Mutating a nanobody against elongation factor 1-beta

The target is elongation factor 1-beta from Candidatus Lokiarchaeota.

Target sequence: MTENKPKKKKGPKTLLGVFEIIPDDMEGLDELMEKIIKPTVEKADGIVETYRVQDIAFGAKKIIARIILKERDGGTQPLEDALMGLEEVQRAECSMVSIIS

Starting nanobody, numbered sequentially: QVQLQESGGGLVQAGGSLRLSCAASGSITRPIVMGWYRQAPGKQRELVAAITRSGSAKYANSVKGRFTISRDNAANTVYLQMNSLKPEDTAVYYCNVFASVGGGRPHLYWGQGTQVTVSS

Predicted complex (target, then binder):
Amino acid sequence: MTENKPKKKKGPKTLLGVFEIIPDDMEGLDELMEKIIKPTVEKADGIVETYRVQDIAFGAKKIIARIILKERDGGTQPLEDALMGLEEVQRAECSMVSIIS
Amino acid sequence: QVQLQESGGGLVQAGGSLRLSCAASGSITRPIVMGWYRQAPGKQRELVAAITRSGSAKYANSVKGRFTISRDNAANTVYLQMNSLKPEDTAVYYCNVFASVGGGRPHLYWGQGTQVTVSS
């Protein structure tokens, strides 16, 4: 028994995505997050870690959400597409992705 | 190339009405927020009203109840109905649009302005 390779357990990597979401209604953003965006993320097997609201200009606001995902085919694009498909969301984009595990 | 074409300004007596319109043309594919600013001579530019694609609107306090913003998404056009006009509404009114060109990141675009003059 001269060769003893350690068995490397390889699971899917954990990703942190920074999503920038422009809502359709600039009022009630916490309700939008809780009732619409978080459930959509959870259907995609993701978790919203934190979020904040940033004023961009002229009454427009942006939600910046940190979303935890397991590595998957297409990366963050399927979740971006799901968020873009919501009638309550005008634009969604993942601006940064990091591997955190 | 983005073009914002404003129209509907002019001279009106106090108590009168005007309707401004602004059509966004060129490469704009999906305006996110459309709105109006105004600037009187010697004063700072101020937001008048803004509206999202679904029709959610915000107004400056000085115009609430008198002005109504609306938009036609199929025509990429925003309107400002201005009723009960006062001399202090006299200004150049600028259309502005927060929008993407060709699917890129959104930016702010400005019209050239249209003069509204309200005589006492």
């Amino acid at each position: 028994m001269t060769e003893n390779k350690p068995k490397k357990k390889k699971g899917p990597k954990t990703l942190l995505g920074v999503f920038e979401i422009i809502p359709d209604d600039m009022e009630g953003l916490d309700e939008l997050m809780e009732k619409i965006i978080k459930p959509t993320v959870e259907k995609a097997d993701g978790i919203v870690e934190t979020y904040r609201v940033q004023d961009i200009a002229f009454g427009a606001k942006k939600i910046i959400a940190r979303i935890i995902l397991k590595e998957r085919d297409g990366g963050t694009q399927p979740l971006e597409d799901a968020l873009m498909g919501l009638e309550e969301v005008q634009r969604a984009e993942c601006s940064m992705v990091s591997i955190i595990s | 190339q983005v073009q914002l074409q404003e129209s509907g300004g002019g001279l009106v007596q106090a108590g009168g009405s005007l309707r401004l319109s602004c059509a966004a043309s060129g490469s704009i594919t999906r305006p996110i927020v459309m709105g109006w600013y105004r600037q009187a001579p010697g004063k700072q530019r101020e937001l008048v009203a803004a509206i999202t694609r679904s029709g959610s609107a915000k107004y400056a306090n000085s115009v609430k109840g008198r002005f109504t913003i609306s938009r036609d998404n199929a025509a990429n056009t925003v309107y400002l109905q201005m009723n009960s006009l006062k001399p202090e509404d006299t200004a150049v009114y600028y259309c502005n649009v927060f929008a993407s060109v060709g699917g890129g990141r959104p930016h702010l675009y400005w019209g050239q302005g249209t003069q509204v003059t309200v005589s006492s």

All structures and binding changes here are computed predictions, not measurements.

Problem 1. Should I prioritize Arg105Tyr when choosing which binders to make?

Solution. No particular reason; predicted binding is about unchanged. In CDR3, Arg105 forms salt bridges with the target's Glu20 and Glu93, whereas tyrosine packs against its Ile22 and Arg91. The new packing may offset the lost charge pairing. The starting design remains the parent, the best so far and the basis for the next mutant.

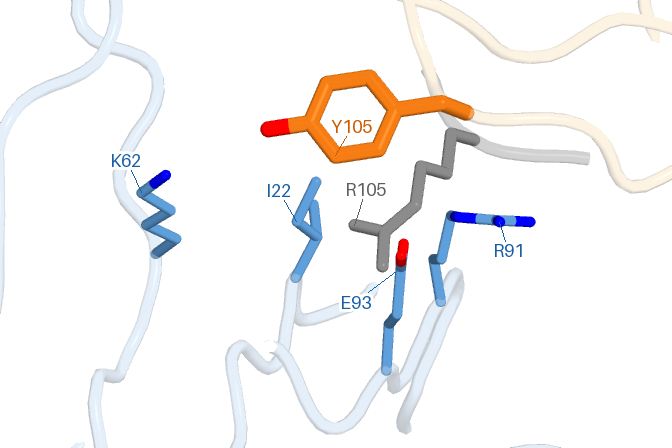
Arg105Tyr by the target's Ile22, Arg91 and Glu93, with the old side chain gray, the new one orange and target residues blue. The close-ups each come from a single predicted structure, whose polar contacts are dashed; the discussion ignores those that don't recur across predictions.

Problem 2. Suppose Arg30Asn, Thr52His and Arg53His were present. Would the nanobody become a poorer binder?

Solution. Yes, a far poorer one is predicted. In the parent, Arg30 in CDR1 grazes the target's Val89 and Gln90, while CDR2's Thr52 and Arg53 rest on its Met26 and Gln90, respectively. The mutant has no reliable modelled placement. Removing two arginines from a binder facing an acidic surface could hurt, but the mutations cannot be separated. The parent stays.

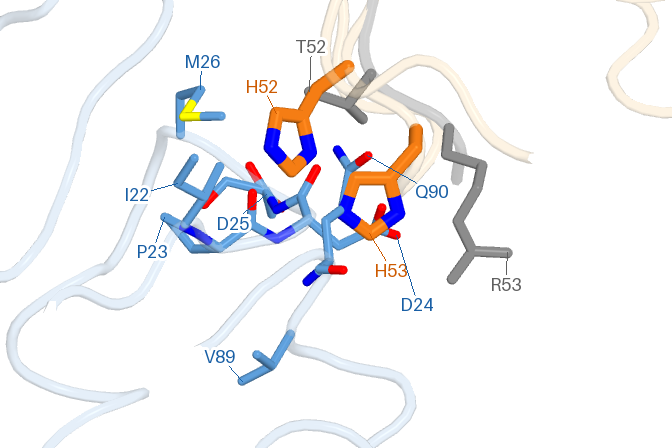
Thr52His and Arg53His near the target's Asp24, Met26 and Gln90, overlaid on the parent's pose.

Problem 3. True or false: Gly103Lys would boost affinity for the target.

Solution. False; predicted affinity stays level. This CDR3 position hydrogen bonds to the target's Arg91 through its backbone, which lysine does as well as glycine. The binder's Pro106 loses its packing on Arg91 at no evident cost. The mutation is left behind.

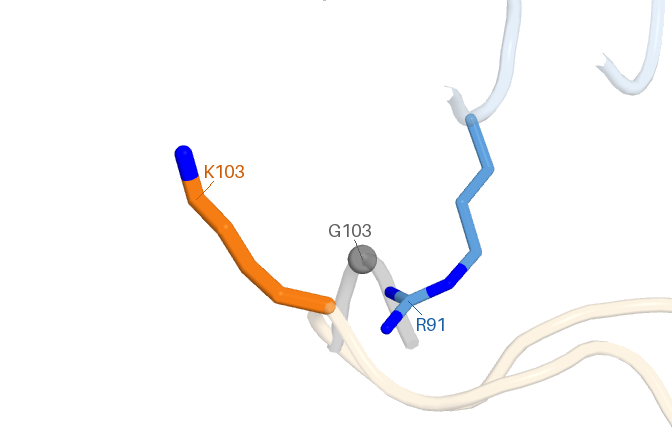
Gly103Lys beside the target's Arg91.

Problem 4. After Arg30Gly, does the nanobody bind more or less avidly?

Solution. Apparently neither; modelled binding looks unchanged. Arg30 only brushes the target's Val89 and Gln90, so there seems little to lose in this parent. Glycine makes no lasting contact, and the framework's Tyr37 gains a hydrogen bond to the backbone of the target's Phe58. Arg30 is retained.

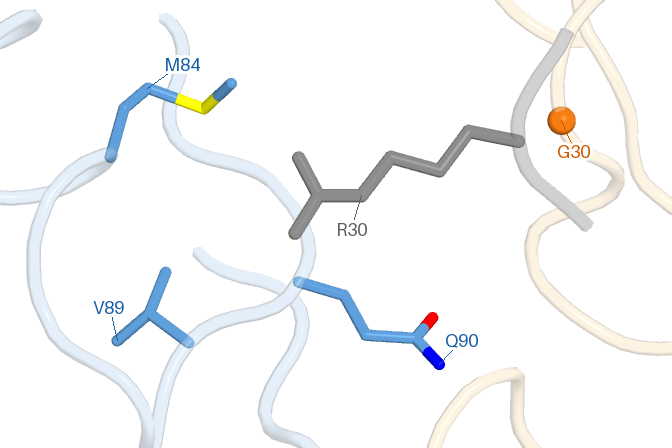
Arg30Gly near the target's Met84, Val89 and Gln90.

Problem 5. Judge the mutant with Ala50Leu, Ser54Ile and Ser100Asn: does binding drop?

Solution. Yes, it is predicted to drop. In CDR2, Ala50 lies against the target's Phe58 and Ser54 against its Asp24; Ser100 in CDR3 skims its Arg91. The mutant's position is uncertain. All three side chains grow, so crowding is plausible, and isoleucine is an unpromising partner for aspartate. None is kept.

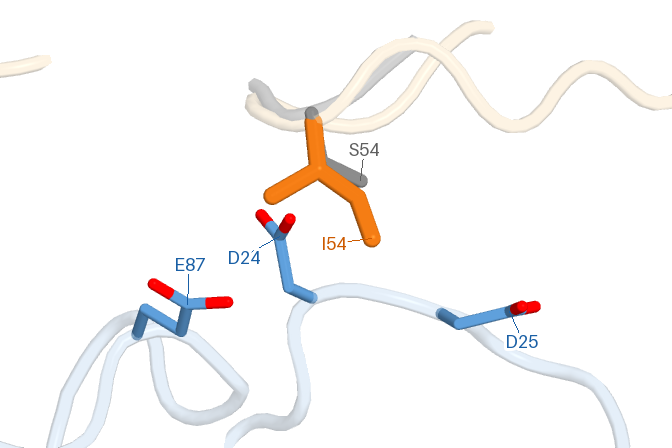
Ser54Ile near the target's Asp24, Asp25 and Glu87, overlaid on the parent's pose.

Problem 6. Does a mutant with Ser56His and Gly104Lys deserve priority?

Solution. Not especially; computed binding is much the same. In CDR2, Ser56's faint contact with the target's Asp25 gives way to histidine packing on Glu27. In CDR3, lysine loses Gly104's backbone hydrogen bond to the target's Arg91. These effects may cancel, or both may be minor. The parent stands.

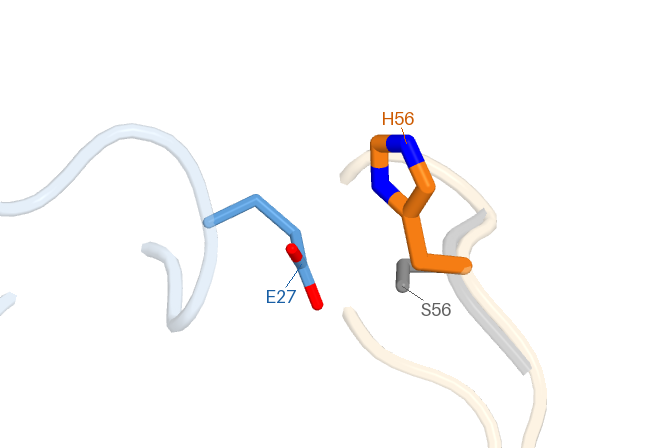
Ser56His beside the target's Glu27.

Problem 7. Suppose Ser54Glu and Gly104Leu were present. Would binding suffer?

Solution. Yes, it is expected to weaken, and no dependable complex emerges. Glutamate would put negative charge where Ser54 meets the target's Asp24. Leucine could disturb Gly104's backbone bond to the target's Arg91, though the previous mutant tolerates losing it. Position 54 is thus the likelier culprit, and since isoleucine also appears in a weaker mutant, it may prefer a small polar residue. Neither mutation is adopted.

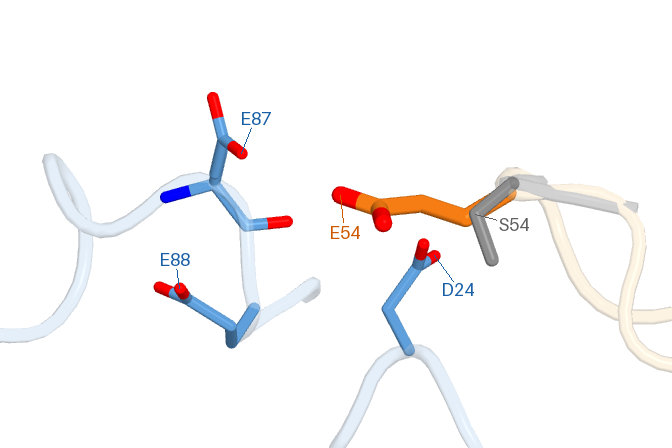
Ser54Glu near the target's Asp24, Glu87 and Glu88, overlaid on the parent's pose.

Problem 8. True or false: Ile32Asn would raise affinity.

Solution. True, predicted affinity goes up. In CDR1, Ile32 packs on the target's Ile22 and Gln90. Asparagine instead hydrogen bonds to Gln90 and the backbone of Pro23. Its amide is similar in size to isoleucine's side chain but can satisfy these polar groups, which probably explains the gain. The binder's Arg30 and Pro106 also settle onto Gln90, and Phe98 replaces Thr52 against the target's Met26. This mutant becomes the parent.

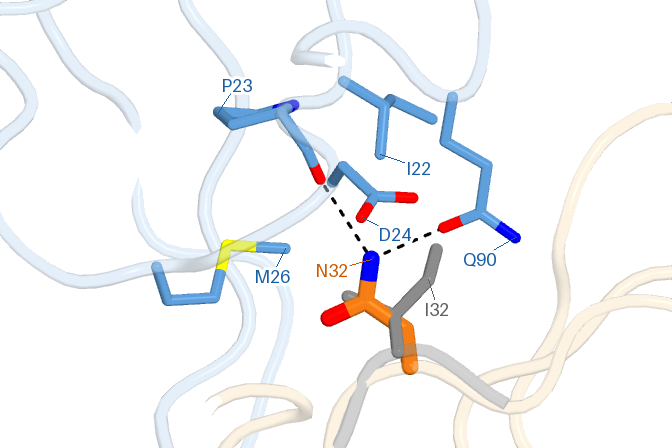
Ile32Asn among the target's Ile22, Pro23 and Gln90.

Problem 9. After Arg30Leu, Ser100Val and Arg105Met, is binding more or less avid?

Solution. Less avid, the prediction suggests. In this parent, Arg30 has a salt bridge to the target's Asp24 and a backbone hydrogen bond to its Gln90; leucine keeps neither. Methionine trades Arg105's salt bridge with the target's Glu93 for packing on Ile22 and Glu93, and Val100 leans on its Arg91. Each arginine was replaceable in the starting design, so losing both may be the trouble, or Arg30 may matter more now. The parent is unchanged.

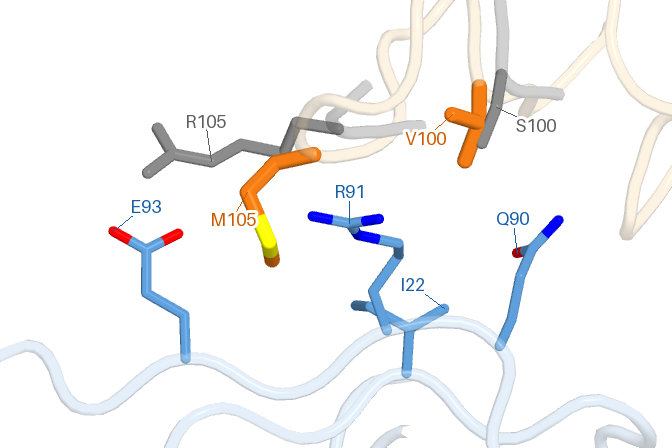
Arg105Met and Ser100Val by the target's Ile22, Gln90, Arg91 and Glu93.

Problem 10. Judge Gly35Glu: does binding drop?

Solution. Yes, predicted binding drops sharply, with no trustworthy docking. Gly35, at the end of CDR1, sits just within reach of the target's Phe58. Its lack of a side chain probably leaves room for that ring, whereas glutamate would push bulk and charge into a hydrophobic spot. Glycine stays.

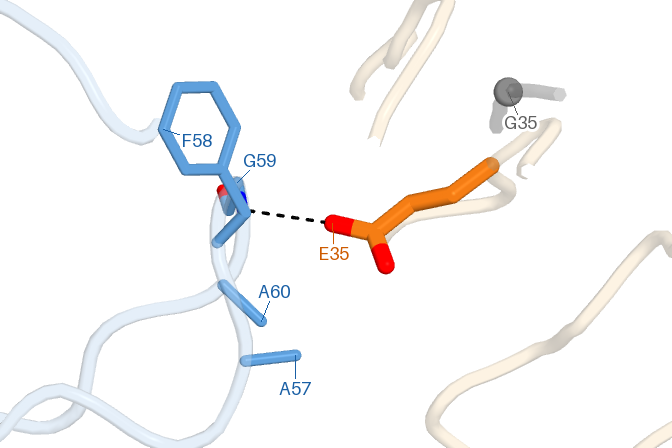
Gly35Glu near the target's Ala57, Phe58, Gly59 and Ala60.

Problem 11. Should I prioritize a mutant with Ser56Gly and Ala99Thr?

Solution. Yes; predicted binding rises. Glycine gives up Ser56's hydrogen bond to the target's Glu27, but the binder's Thr52 takes over that partner, and Arg53 bonds to the backbone of the target's Asp24. In CDR3, where Ala99 has no lasting contact, threonine hydrogen bonds to the target's Gln90. The new bonds seem to outweigh packing lost by the binder's Arg30 and Pro106, though either mutation could be responsible. Both enter the parent.

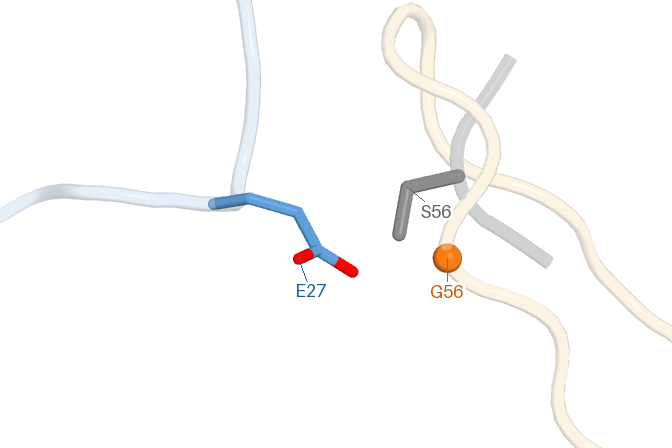
Ser56Gly beside the target's Glu27.

Problem 12. Suppose Arg30His, Phe98Ile and Ser100Glu were present. Would this be a poorer binder?

Solution. Yes, much poorer by prediction, and its placement is unresolved. In the parent, Arg30 pairs with the target's Asp24, CDR3's Phe98 covers its Met26, Ile56 and Ala60, and Ser100 bonds through the backbone to its Gln90. Histidine is shorter than arginine and mostly neutral, isoleucine lacks the broad ring, and glutamate adds negative charge near an acidic target. Any could contribute, and all are discarded.

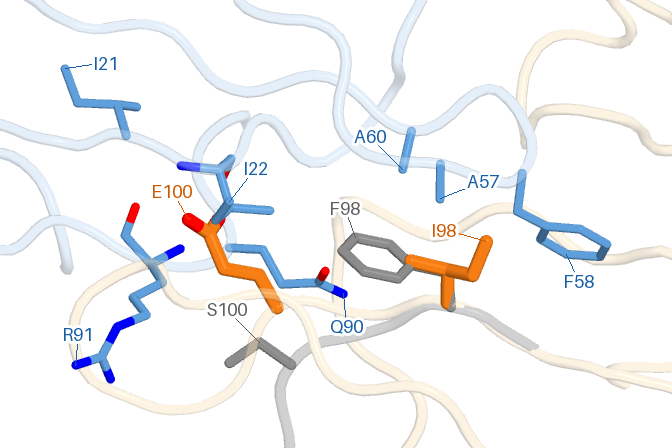
Phe98Ile and Ser100Glu near the target's Ile22, Ala60 and Gln90, overlaid on the parent's pose.

Problem 13. True or false: Asn32Ser, Lys58Arg and Ser100Tyr together would boost affinity.

Solution. False; computed affinity falls steeply, leaving no credible binding geometry. Serine may be too short for Asn32's bonds to the target's Pro23 and Gln90, and tyrosine may crowd Ser100's place against Gln90. Lys58 in CDR2 scarcely meets the target's Gly59, making that conservative swap a less likely cause. The parent carries on.

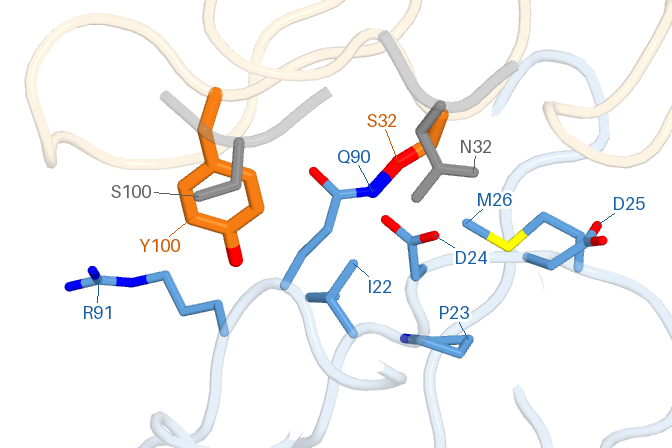
Asn32Ser and Ser100Tyr near the target's Pro23, Gln90 and Arg91.

Problem 14. After Thr52Ser and Leu108Met, does the nanobody bind more or less avidly?

Solution. Far less avidly, according to the modelling. Thr52 packs on the target's Met26 and bonds to Glu27, whereas serine shifts to Asp25. In CDR3, Leu108 rests on the target's Phe58, which methionine only grazes. The binder's Asn32 also loses the target's Gln90, and its Lys58 approaches the like-charged target Lys61. Two mild substitutions appear to unsettle the wider interface, and neither is kept.

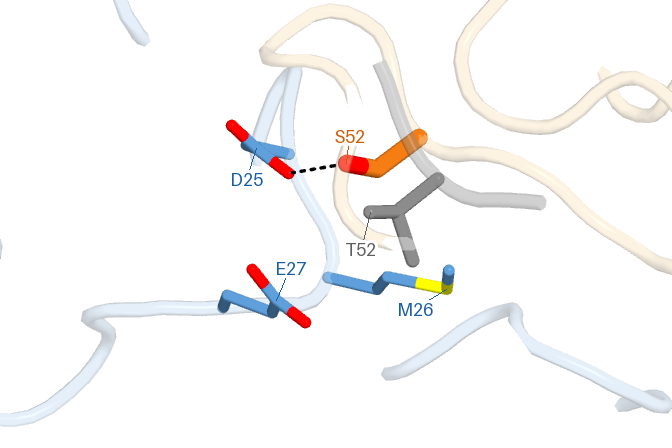
Thr52Ser beside the target's Asp25, Met26 and Glu27.

Problem 15. Judge the mutant with Val33Ile, Thr99Ala and Leu108Phe: does binding drop?

Solution. No, it is predicted to climb. Where Leu108 meets only the target's Phe58, phenylalanine spreads across Ile56, Ala57, Phe58 and Ala60. In CDR1, Val33 touches the target's Met26, Phe58 and Ala60, while isoleucine sits on Gly59 and Ala60. The binder's Leu47 and Ala50 release Phe58, and Ser54 gains a bond to the target's Glu27. Broader hydrophobic coverage is a plausible cause, though no mutation is isolated. Restoring Ala99 removes threonine's bond to the target's Gln90, so that bond looks dispensable here. This is the new parent.

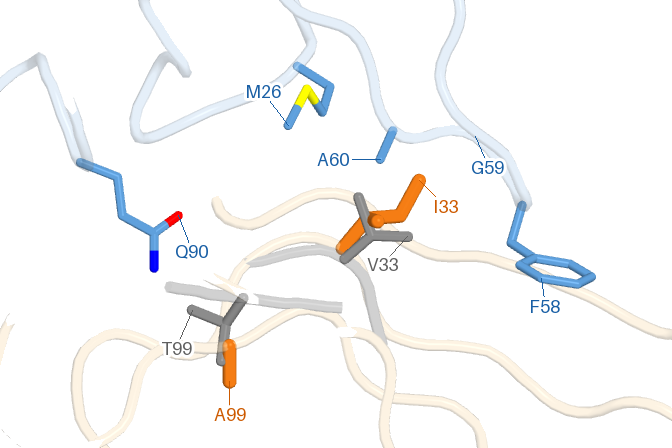
Val33Ile and Thr99Ala near the target's Phe58, Gly59, Ala60 and Gln90.

Problem 16. Should I prioritize a mutant with Arg53Asp and Phe108Pro?

Solution. No, deprioritize it; predicted binding falls greatly, and the complex cannot be placed with confidence. Arg53 now forms a salt bridge with the target's Asp24 and packs on Asp25, both of which should repel aspartate. Proline removes the ring covering the target's Ile56 to Ala60 stretch and constrains the CDR3 backbone. Either could suffice, and the parent stays.

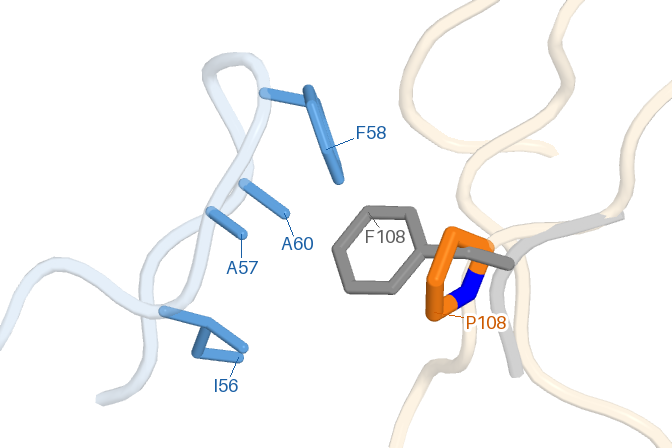
Phe108Pro by the target's Ile56, Ala57, Phe58 and Ala60, overlaid on the parent's pose.

The best design overall comes from Problem 15 and differs from the start by Ile32Asn, Val33Ile, Ser56Gly and Leu108Phe. It is predicted to bind far better than the starting nanobody, through a confidently modelled interface.

Final sequence: QVQLQESGGGLVQAGGSLRLSCAASGSITRPNIMGWYRQAPGKQRELVAAITRSGGAKYANSVKGRFTISRDNAANTVYLQMNSLKPEDTAVYYCNVFASVGGGRPHFYWGQGTQVTVSS

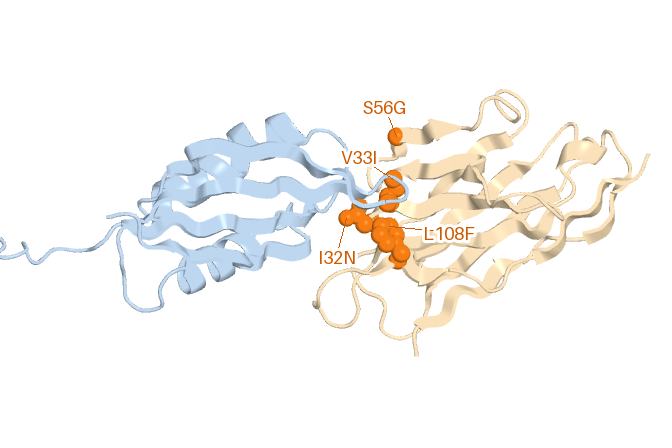
The final complex, with the target pale blue, the binder pale orange and the side chains that differ from the start as orange spheres.

The predictions favor a binder that matches three parts of this target. The hydrophobic patch around the target's Phe58, extending to Ile22 and Met26, suits aromatic rings at binder positions 37, 98, 108 and 110, an aliphatic residue at 33, and the space left by Gly35. The target's Gln90 and Pro23 backbone suit an amide at 32, the clearest single gain, with Ser100 also bonding to Gln90. The acidic loop from the target's Asp24 to Glu27 suits arginines at 30 and 53 and small hydroxyl side chains at 52 and 54, with threonine at 52. Further out, the binder's Arg105 pairs with the target's Glu93, although positions 103 to 105 tolerate some change in the starting design.

The predictions argue most directly against glutamate at 35. More tentatively, since the evidence comes from combined mutations, they disfavor acids facing the acidic loop, larger residues at 54 or 100, removing several arginines at once, and giving up the amide at 32 or the rings at 98 and 108.